Changing a nanobody against a Bacillaceae acylphosphatase

The target, an acylphosphatase from Bacillaceae: MECWLMKVYGRVQGVGFRYFTQTEALTLNINGWAKNEDDGTVTVYAIGTASSLEAFLTKVETGPPFAKVKKVTVNKQEEWTNPSTFQIR

The starting nanobody, numbered sequentially like the target: QVQLVESGGGLVQPGGSLRLSCAASGISRNFINTGWYRQAPGKQRELVARSFEDGDTGYADSVKGRFTISRDNDKSTVYLQMNSLKPEDTAVYYCNIFGRIRGSSTFERSWGQGTQVTVSS

Predicted structure:
Amino acid sequence: MECWLMKVYGRVQGVGFRYFTQTEALTLNINGWAKNEDDGTVTVYAIGTASSLEAFLTKVETGPPFAKVKKVTVNKQEEWTNPSTFQIR
Amino acid sequence: QVQLVESGGGLVQPGGSLRLSCAASGISRNFINTGWYRQAPGKQRELVARSFEDGDTGYADSVKGRFTISRDNDKSTVYLQMNSLKPEDTAVYYCNIFGRIRGSSTFERSWGQGTQVTVSS
């Protein structure tokens, strides 16, 4: 189990991105949350197996049809708490 | 600074083979994933092959059985072996790597500038 703190850049707010991310996370057994930030980015806190997180990264980089994802960064976390689901914040 | 440099492209006859290389600098050897994409004139860039951290691979249907992606982590290099080449494979080929930036704890995707592959009769 790993925890990735992801930051998503581009046209990613107001396009259903967080709901898309939640849907893909549930399919892949990823716990965590997604949050719109004031600077126009989306923060995604994701917990799962390494293989599930790699698949999830691919989905996040794609985004929903009206999103334009320019970049995703990942910072692996050394300490985390595992929520029981994936929330939109 | 991160730099990905593709090489091994060129002109080849149908049925021929080429081996593309992608040498990375500024990225640690721990790649989350890597891949090859191609873009033909007037077309969108398309995925050709991917390699995942666990060694799993995926290929576009149009290249399955003919192309093989591989990597040498010690050399920070990704390869694409292309066999039985067809005129339809003519494109600029780009590698990418999602990996940790040297001197940082951050992972991100980096792209090469591309190498031309031309298959003509």

All structures and binding effects here are computed predictions, not measurements.

The first variant is F52H, in the binder's CDR2, where F52 rests against the target's E54. The thing to know about F52H is that it is predicted to weaken the interaction greatly. No reliable binding mode emerges, perhaps because the smaller, more polar histidine ring is a poor substitute for phenylalanine's hydrophobic face. The starting design remains the parent sequence.

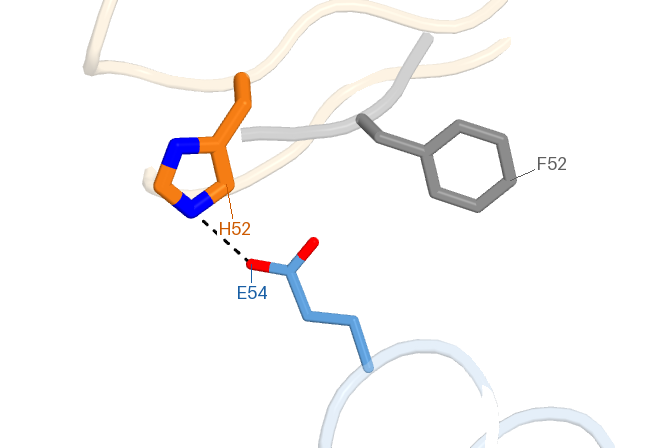
F52H is shown near target E54, with the old side chain gray, the new one orange and target residues blue. These views use one predicted model apiece and draw its polar contacts as dashes; the text goes by what most predictions agree on, which may be fewer bonds.

R50Q changes a CDR2 arginine that hydrogen-bonds to T58, on a target helix. The predicted binding call is a large loss, and the nanobody cannot be placed with confidence. Glutamine can still form hydrogen bonds, so the missing property may be arginine's reach or its positive charge.

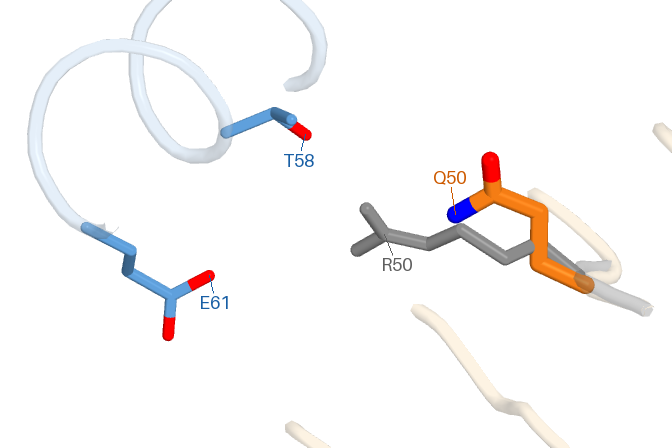
R50Q is laid onto the earlier pose, beside target T58 and E61.

F107I is in CDR3, where F107 pairs its backbone with that of the target's strand residue V74 and lies against V74 and K76. The change renders the binder far less potent in the prediction, with no dependable pose. Isoleucine keeps the hydrophobicity, but its branch next to the backbone may fit badly here.

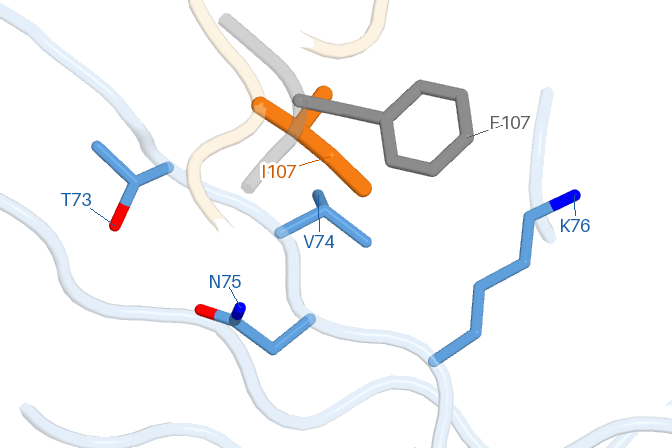
F107I is laid onto the earlier pose, with target T73, V74, N75 and K76.

F31P replaces a CDR1 residue that has no consistent contact with the target. For this variant, the predicted affinity declines sharply, and the binding mode becomes uncertain. Contacts do not explain this, though proline restricts the backbone and could distort the loop.

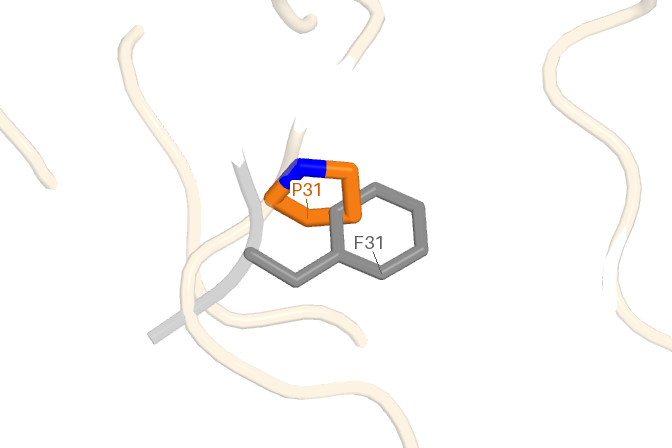
F31P is shown with no target residue close enough to draw.

E108D shortens a CDR3 glutamate that only grazes the target's K71, V72 and T73. This is predicted to weaken the interaction severely, leaving no trustworthy pose. Such light contacts hardly account for the loss, but since the charge is kept, length or backbone preference may matter.

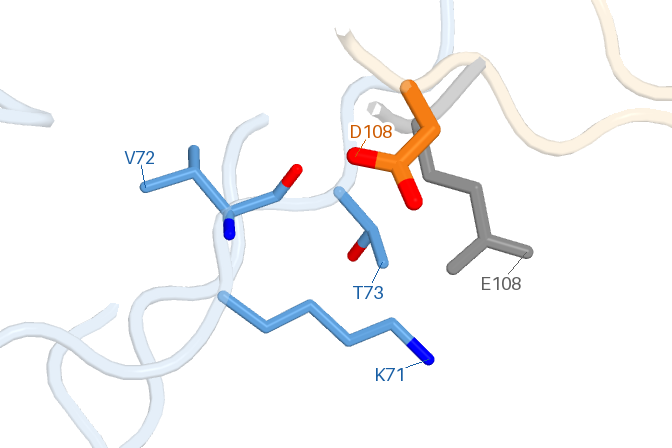
E108D is shown beside target K71, V72 and T73.

I32V trims a CDR1 side chain that sits against the target's W4, E54 and K76. The computed call is a loss. The pose shifts, and V32 merely brushes L57 and T58. The binder's F98 gains contact with target E61 but loses V74, S105 trades its backbone bond to N75 for one to V74, T106 reaches K71, and R50 loses its bond to T58. Isoleucine's extra carbon apparently helps seat the starting pose.

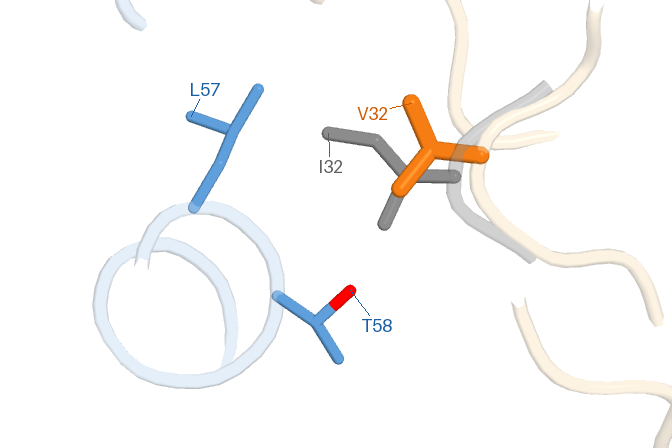
I32V is shown near target L57 and T58, with the old binder laid onto the new pose.

F98K alters a CDR3 ring nestled against the target's L57 and V74. It renders the binder much less potent in the model, and no convincing complex forms. A charged, flexible lysine is probably ill suited to this hydrophobic patch between helix and strand.

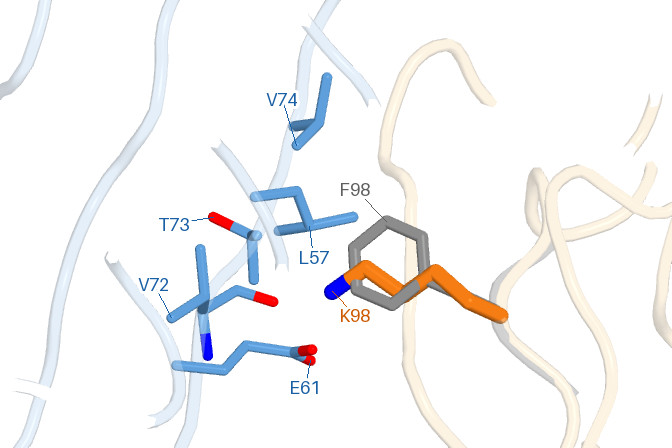
F98K is laid onto the earlier pose, with target L57, E61, V72, T73 and V74.

S105N changes a CDR3 serine that hydrogen-bonds to the target's N75 through both backbone and side chain. For this variant, the predicted affinity holds about steady. N105 keeps just the backbone bond, suggesting that the hydroxyl contributes little. The parent sequence keeps its serine.

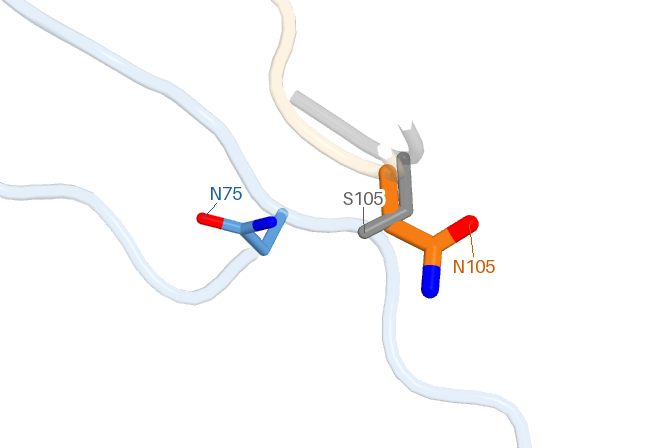
S105N is shown beside target N75.

T106M replaces the next residue, which leans on the target's T73 and hydrogen-bonds to N75. The thing to know here is that the modelled interaction weakens greatly, with no reliable placement. Methionine is longer and lacks the hydroxyl, so it probably loses both the compact fit and the polar contact.

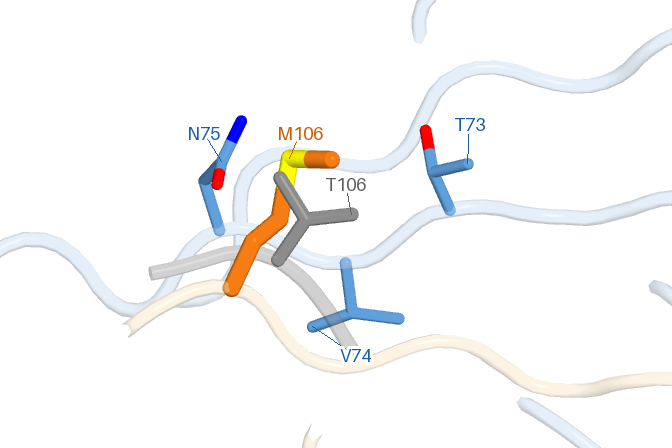
T106M is shown with target T73, V74 and N75.

F98W returns to the ring that meets target L57 and V74. The predicted call is a heavy loss, and the pose is again unresolved. With both lysine and the larger tryptophan disfavored, this site seems to need the right size as well as hydrophobicity.

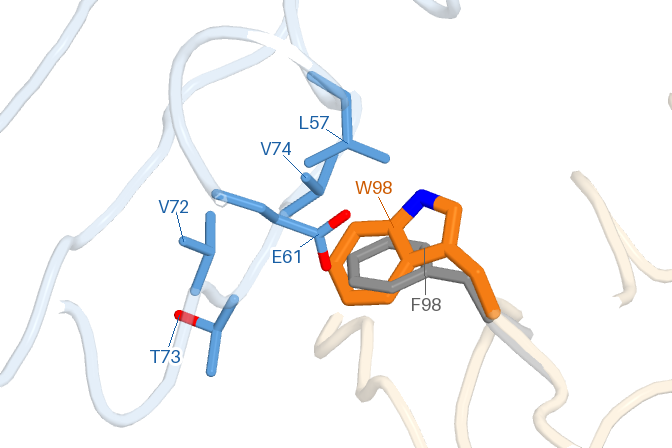
F98W is laid onto the earlier pose, with target L57, E61, V72, T73 and V74.

E108Y puts an aromatic ring in place of the glutamate skimming target K71, V72 and T73. It renders the binder far less potent, as computed. The nanobody adopts a different pose, in which Y108 has no lasting target contact. Together with E108D, this suggests a need for glutamate's combination of length and charge, perhaps to complement K71.

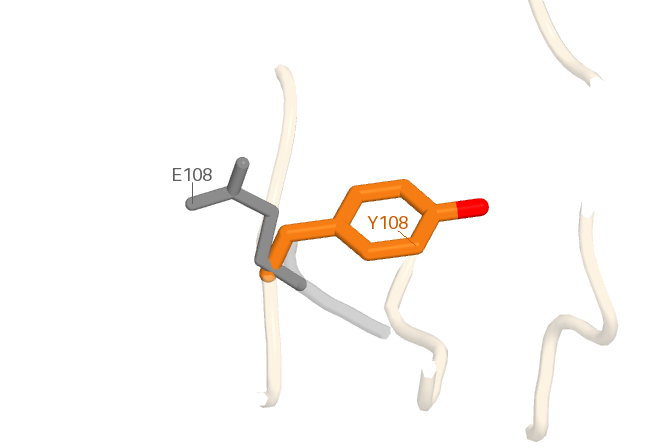
E108Y is shown with the old binder laid onto the new pose and no target residue close enough to draw.

D56R reverses the charge of a CDR2 residue with no consistent target contact. For this variant, the predicted affinity improves greatly. R56 only brushes the target's S51 and E54, too lightly to explain the gain through packing. More likely, exchanging an acid for a base near E54 improves the electrostatics. D56R joins the parent sequence.

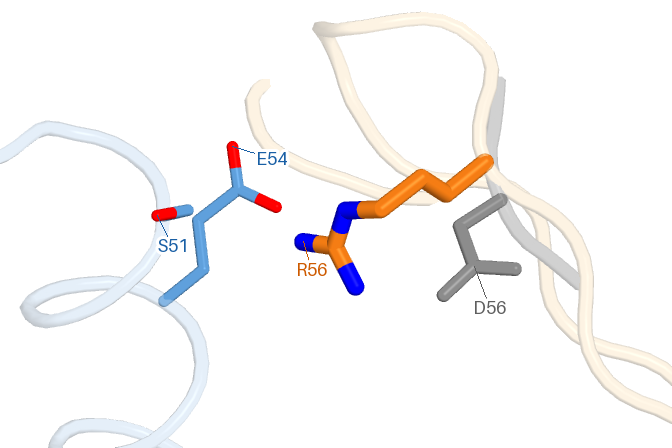
D56R is shown near target S51 and E54.

R109A removes a CDR3 arginine that forms a salt bridge with the target's E61. The change is predicted to strengthen the interaction. The pose shifts, and A109 tucks against L57 and E61 while pairing its backbone with V72. The binder's N96 now hydrogen-bonds to E61, T106 settles against N75 and E108 against K71, while I32 leaves W4, E54 and K76. The smaller side chain seems to let CDR3 lie closer along the target strand, which outweighs the salt bridge. R109A is carried forward.

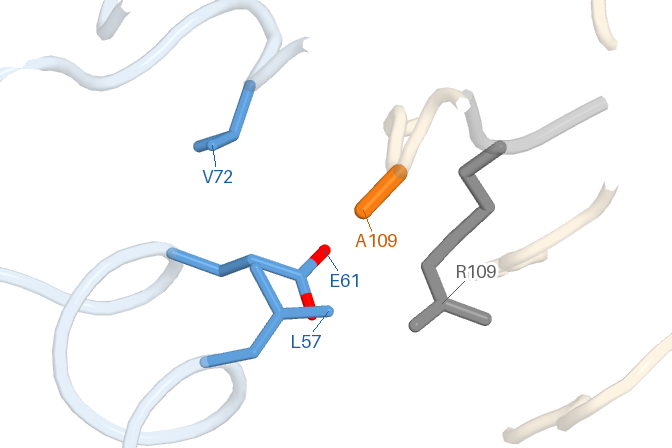
R109A is shown with target L57, E61 and V72.

F107L is made in this new parent sequence, where F107 still pairs with the backbone of target V74 and its ring touches K76. The predicted call is essentially no change. L107 keeps the backbone bond and rests on V74 instead, and the binder's E108 gains a salt bridge to K71. Leucine may be tolerated because it branches farther out than isoleucine, although the two were tried in different parent sequences. F107 stays.

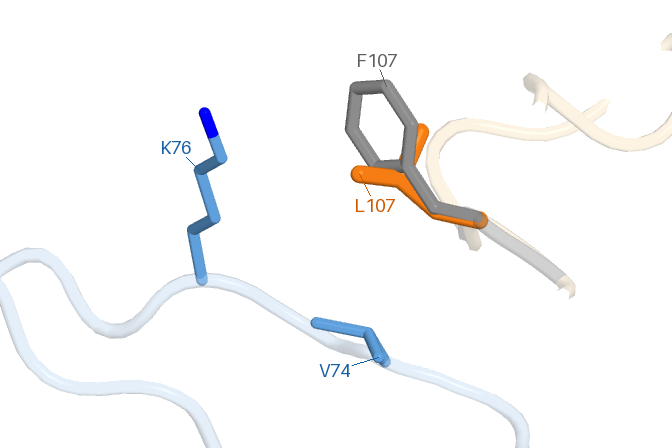
F107L is shown beside target V74 and K76.

F107Y adds a hydroxyl to that same ring beside target V74 and K76. It renders the binder neither more nor less potent to any clear degree in the prediction. Y107 preserves the backbone bond and the K76 contact, so the hydroxyl seems to be accommodated without adding anything. The parent sequence is unchanged.

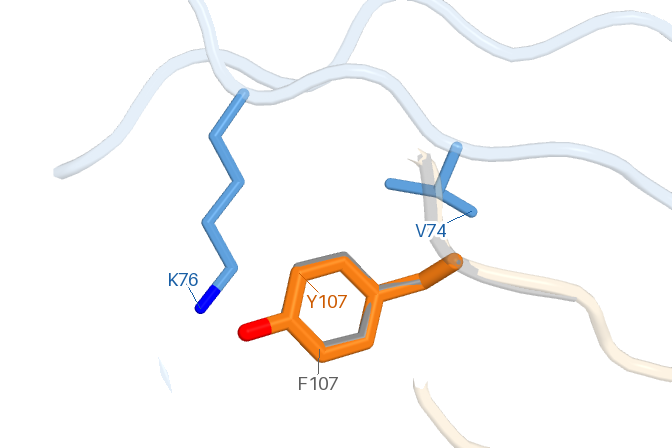
F107Y is shown beside target V74 and K76.

R50L revisits the CDR2 arginine that hydrogen-bonds to target T58. For this variant, the predicted affinity falls steeply, and no credible pose remains. Neither polar glutamine nor hydrophobic leucine stands in for arginine, which points to a need for a long, positive side chain near this acidic helix.

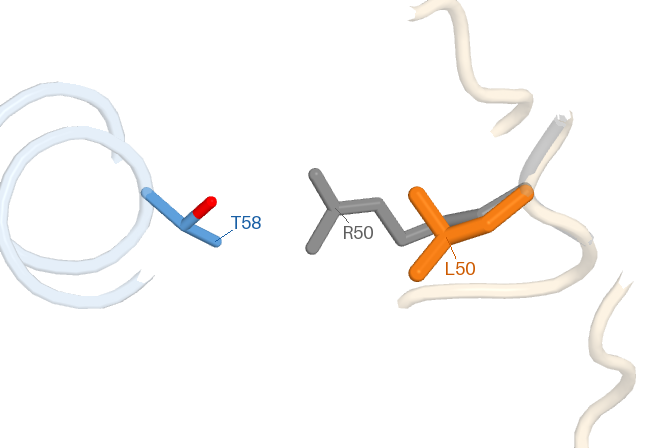
R50L is laid onto the earlier pose, beside target T58.

N96S shortens the CDR3 asparagine that hydrogen-bonds to the target's E61. The thing to know about N96S is that it weakens the modelled interaction. S96 still bonds to E61, but the binder's framework W111 loses its bond to the E61 backbone. Binder Q44 meets target P65 and F52 meets E54, while binder E53 comes close to the like-charged E54. The shorter residue may keep its bond only at the cost of a poorer arrangement nearby, so N96 stays.

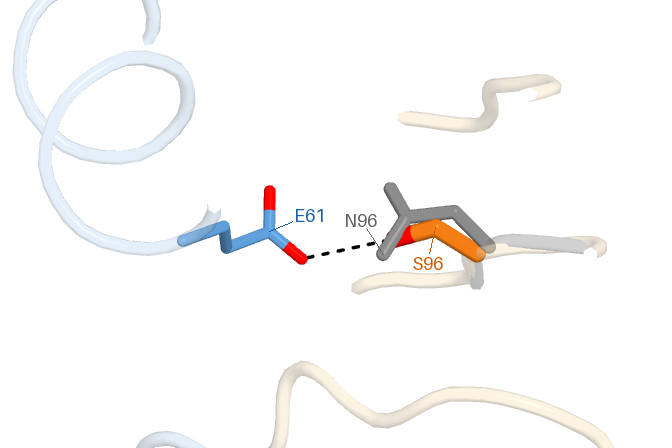
N96S is shown beside target E61.

N33R lengthens a CDR1 residue that makes only glancing contact with target E54. The predicted call is a gain. R33 forms a salt bridge with E61, while the binder's F107 loses its contact with K76. This plausibly restores the charge pairing given up with R109A, from a position that does not crowd CDR3. N33R enters the parent sequence.

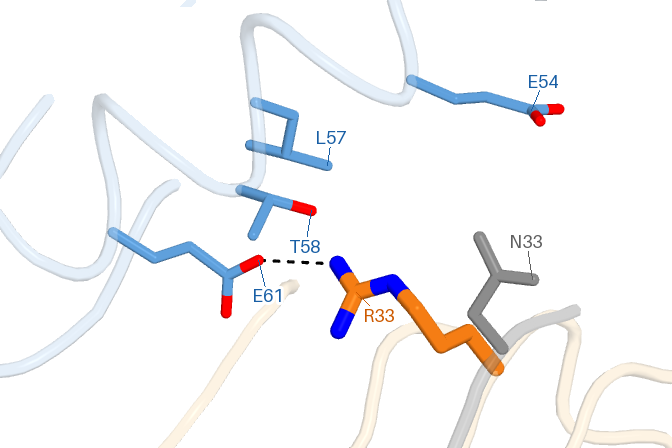
N33R is shown with target E54, L57, T58 and E61.

A109V enlarges the alanine that sits against target L57 and E61 and pairs with the V72 backbone. It leaves the binder about equally potent in the prediction. V109 makes the same contacts, so there appears to be room for valine but no reward for it. A109 stays.

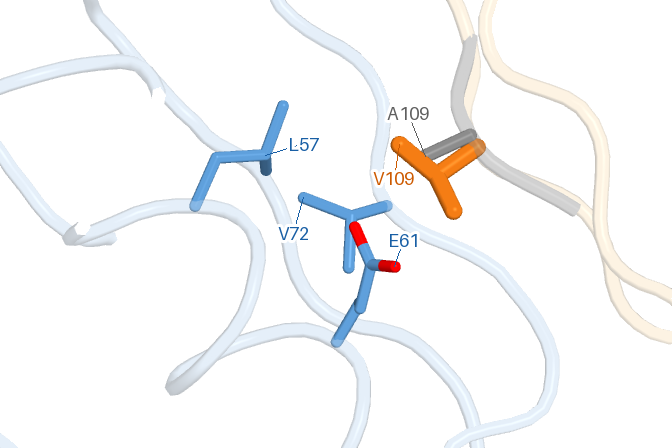
A109V is shown with target L57, E61 and V72.

The best design is N33R+D56R+R109A, with a confidently modelled interface and predicted binding far better than the start: QVQLVESGGGLVQPGGSLRLSCAASGISRNFIRTGWYRQAPGKQRELVARSFEDGRTGYADSVKGRFTISRDNDKSTVYLQMNSLKPEDTAVYYCNIFGRIRGSSTFEASWGQGTQVTVSS

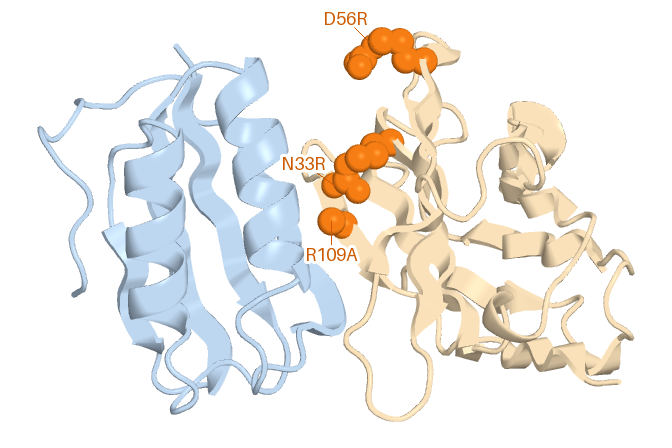
The final complex has the target in pale blue, the binder in pale orange and the side chains that differ from the start as orange spheres.

The predictions favor a binder that lays CDR3 along the target's K71 to N75 strand while engaging the neighboring helix. The backbones of binder F107 and A109 pair with target V74 and V72. Position 109 does better with alanine or valine than with arginine, and 107 accepts phenylalanine, leucine or tyrosine in the later pose. Position 98 wants phenylalanine against target L57 and V74, 106 a compact threonine against T73 and N75, and 108 a glutamate, which in the final model forms a salt bridge with K71. Position 105 takes serine or asparagine.

On the helix, target E61 is the focus, met by binder R33, N96, A109 and W111. The predictions also favor arginine at binder positions 50 and 56, although neither is among the final model's main contacts, which suggests that positive charge suits this acidic surface. They argue against a neutral replacement at 50, an acid at 56, lysine or tryptophan at 98, methionine at 106, aspartate or tyrosine at 108, and shortening N96. Proline at 31, valine at 32, histidine at 52 and isoleucine at 107 are also disfavored, though each was tried only in the starting design.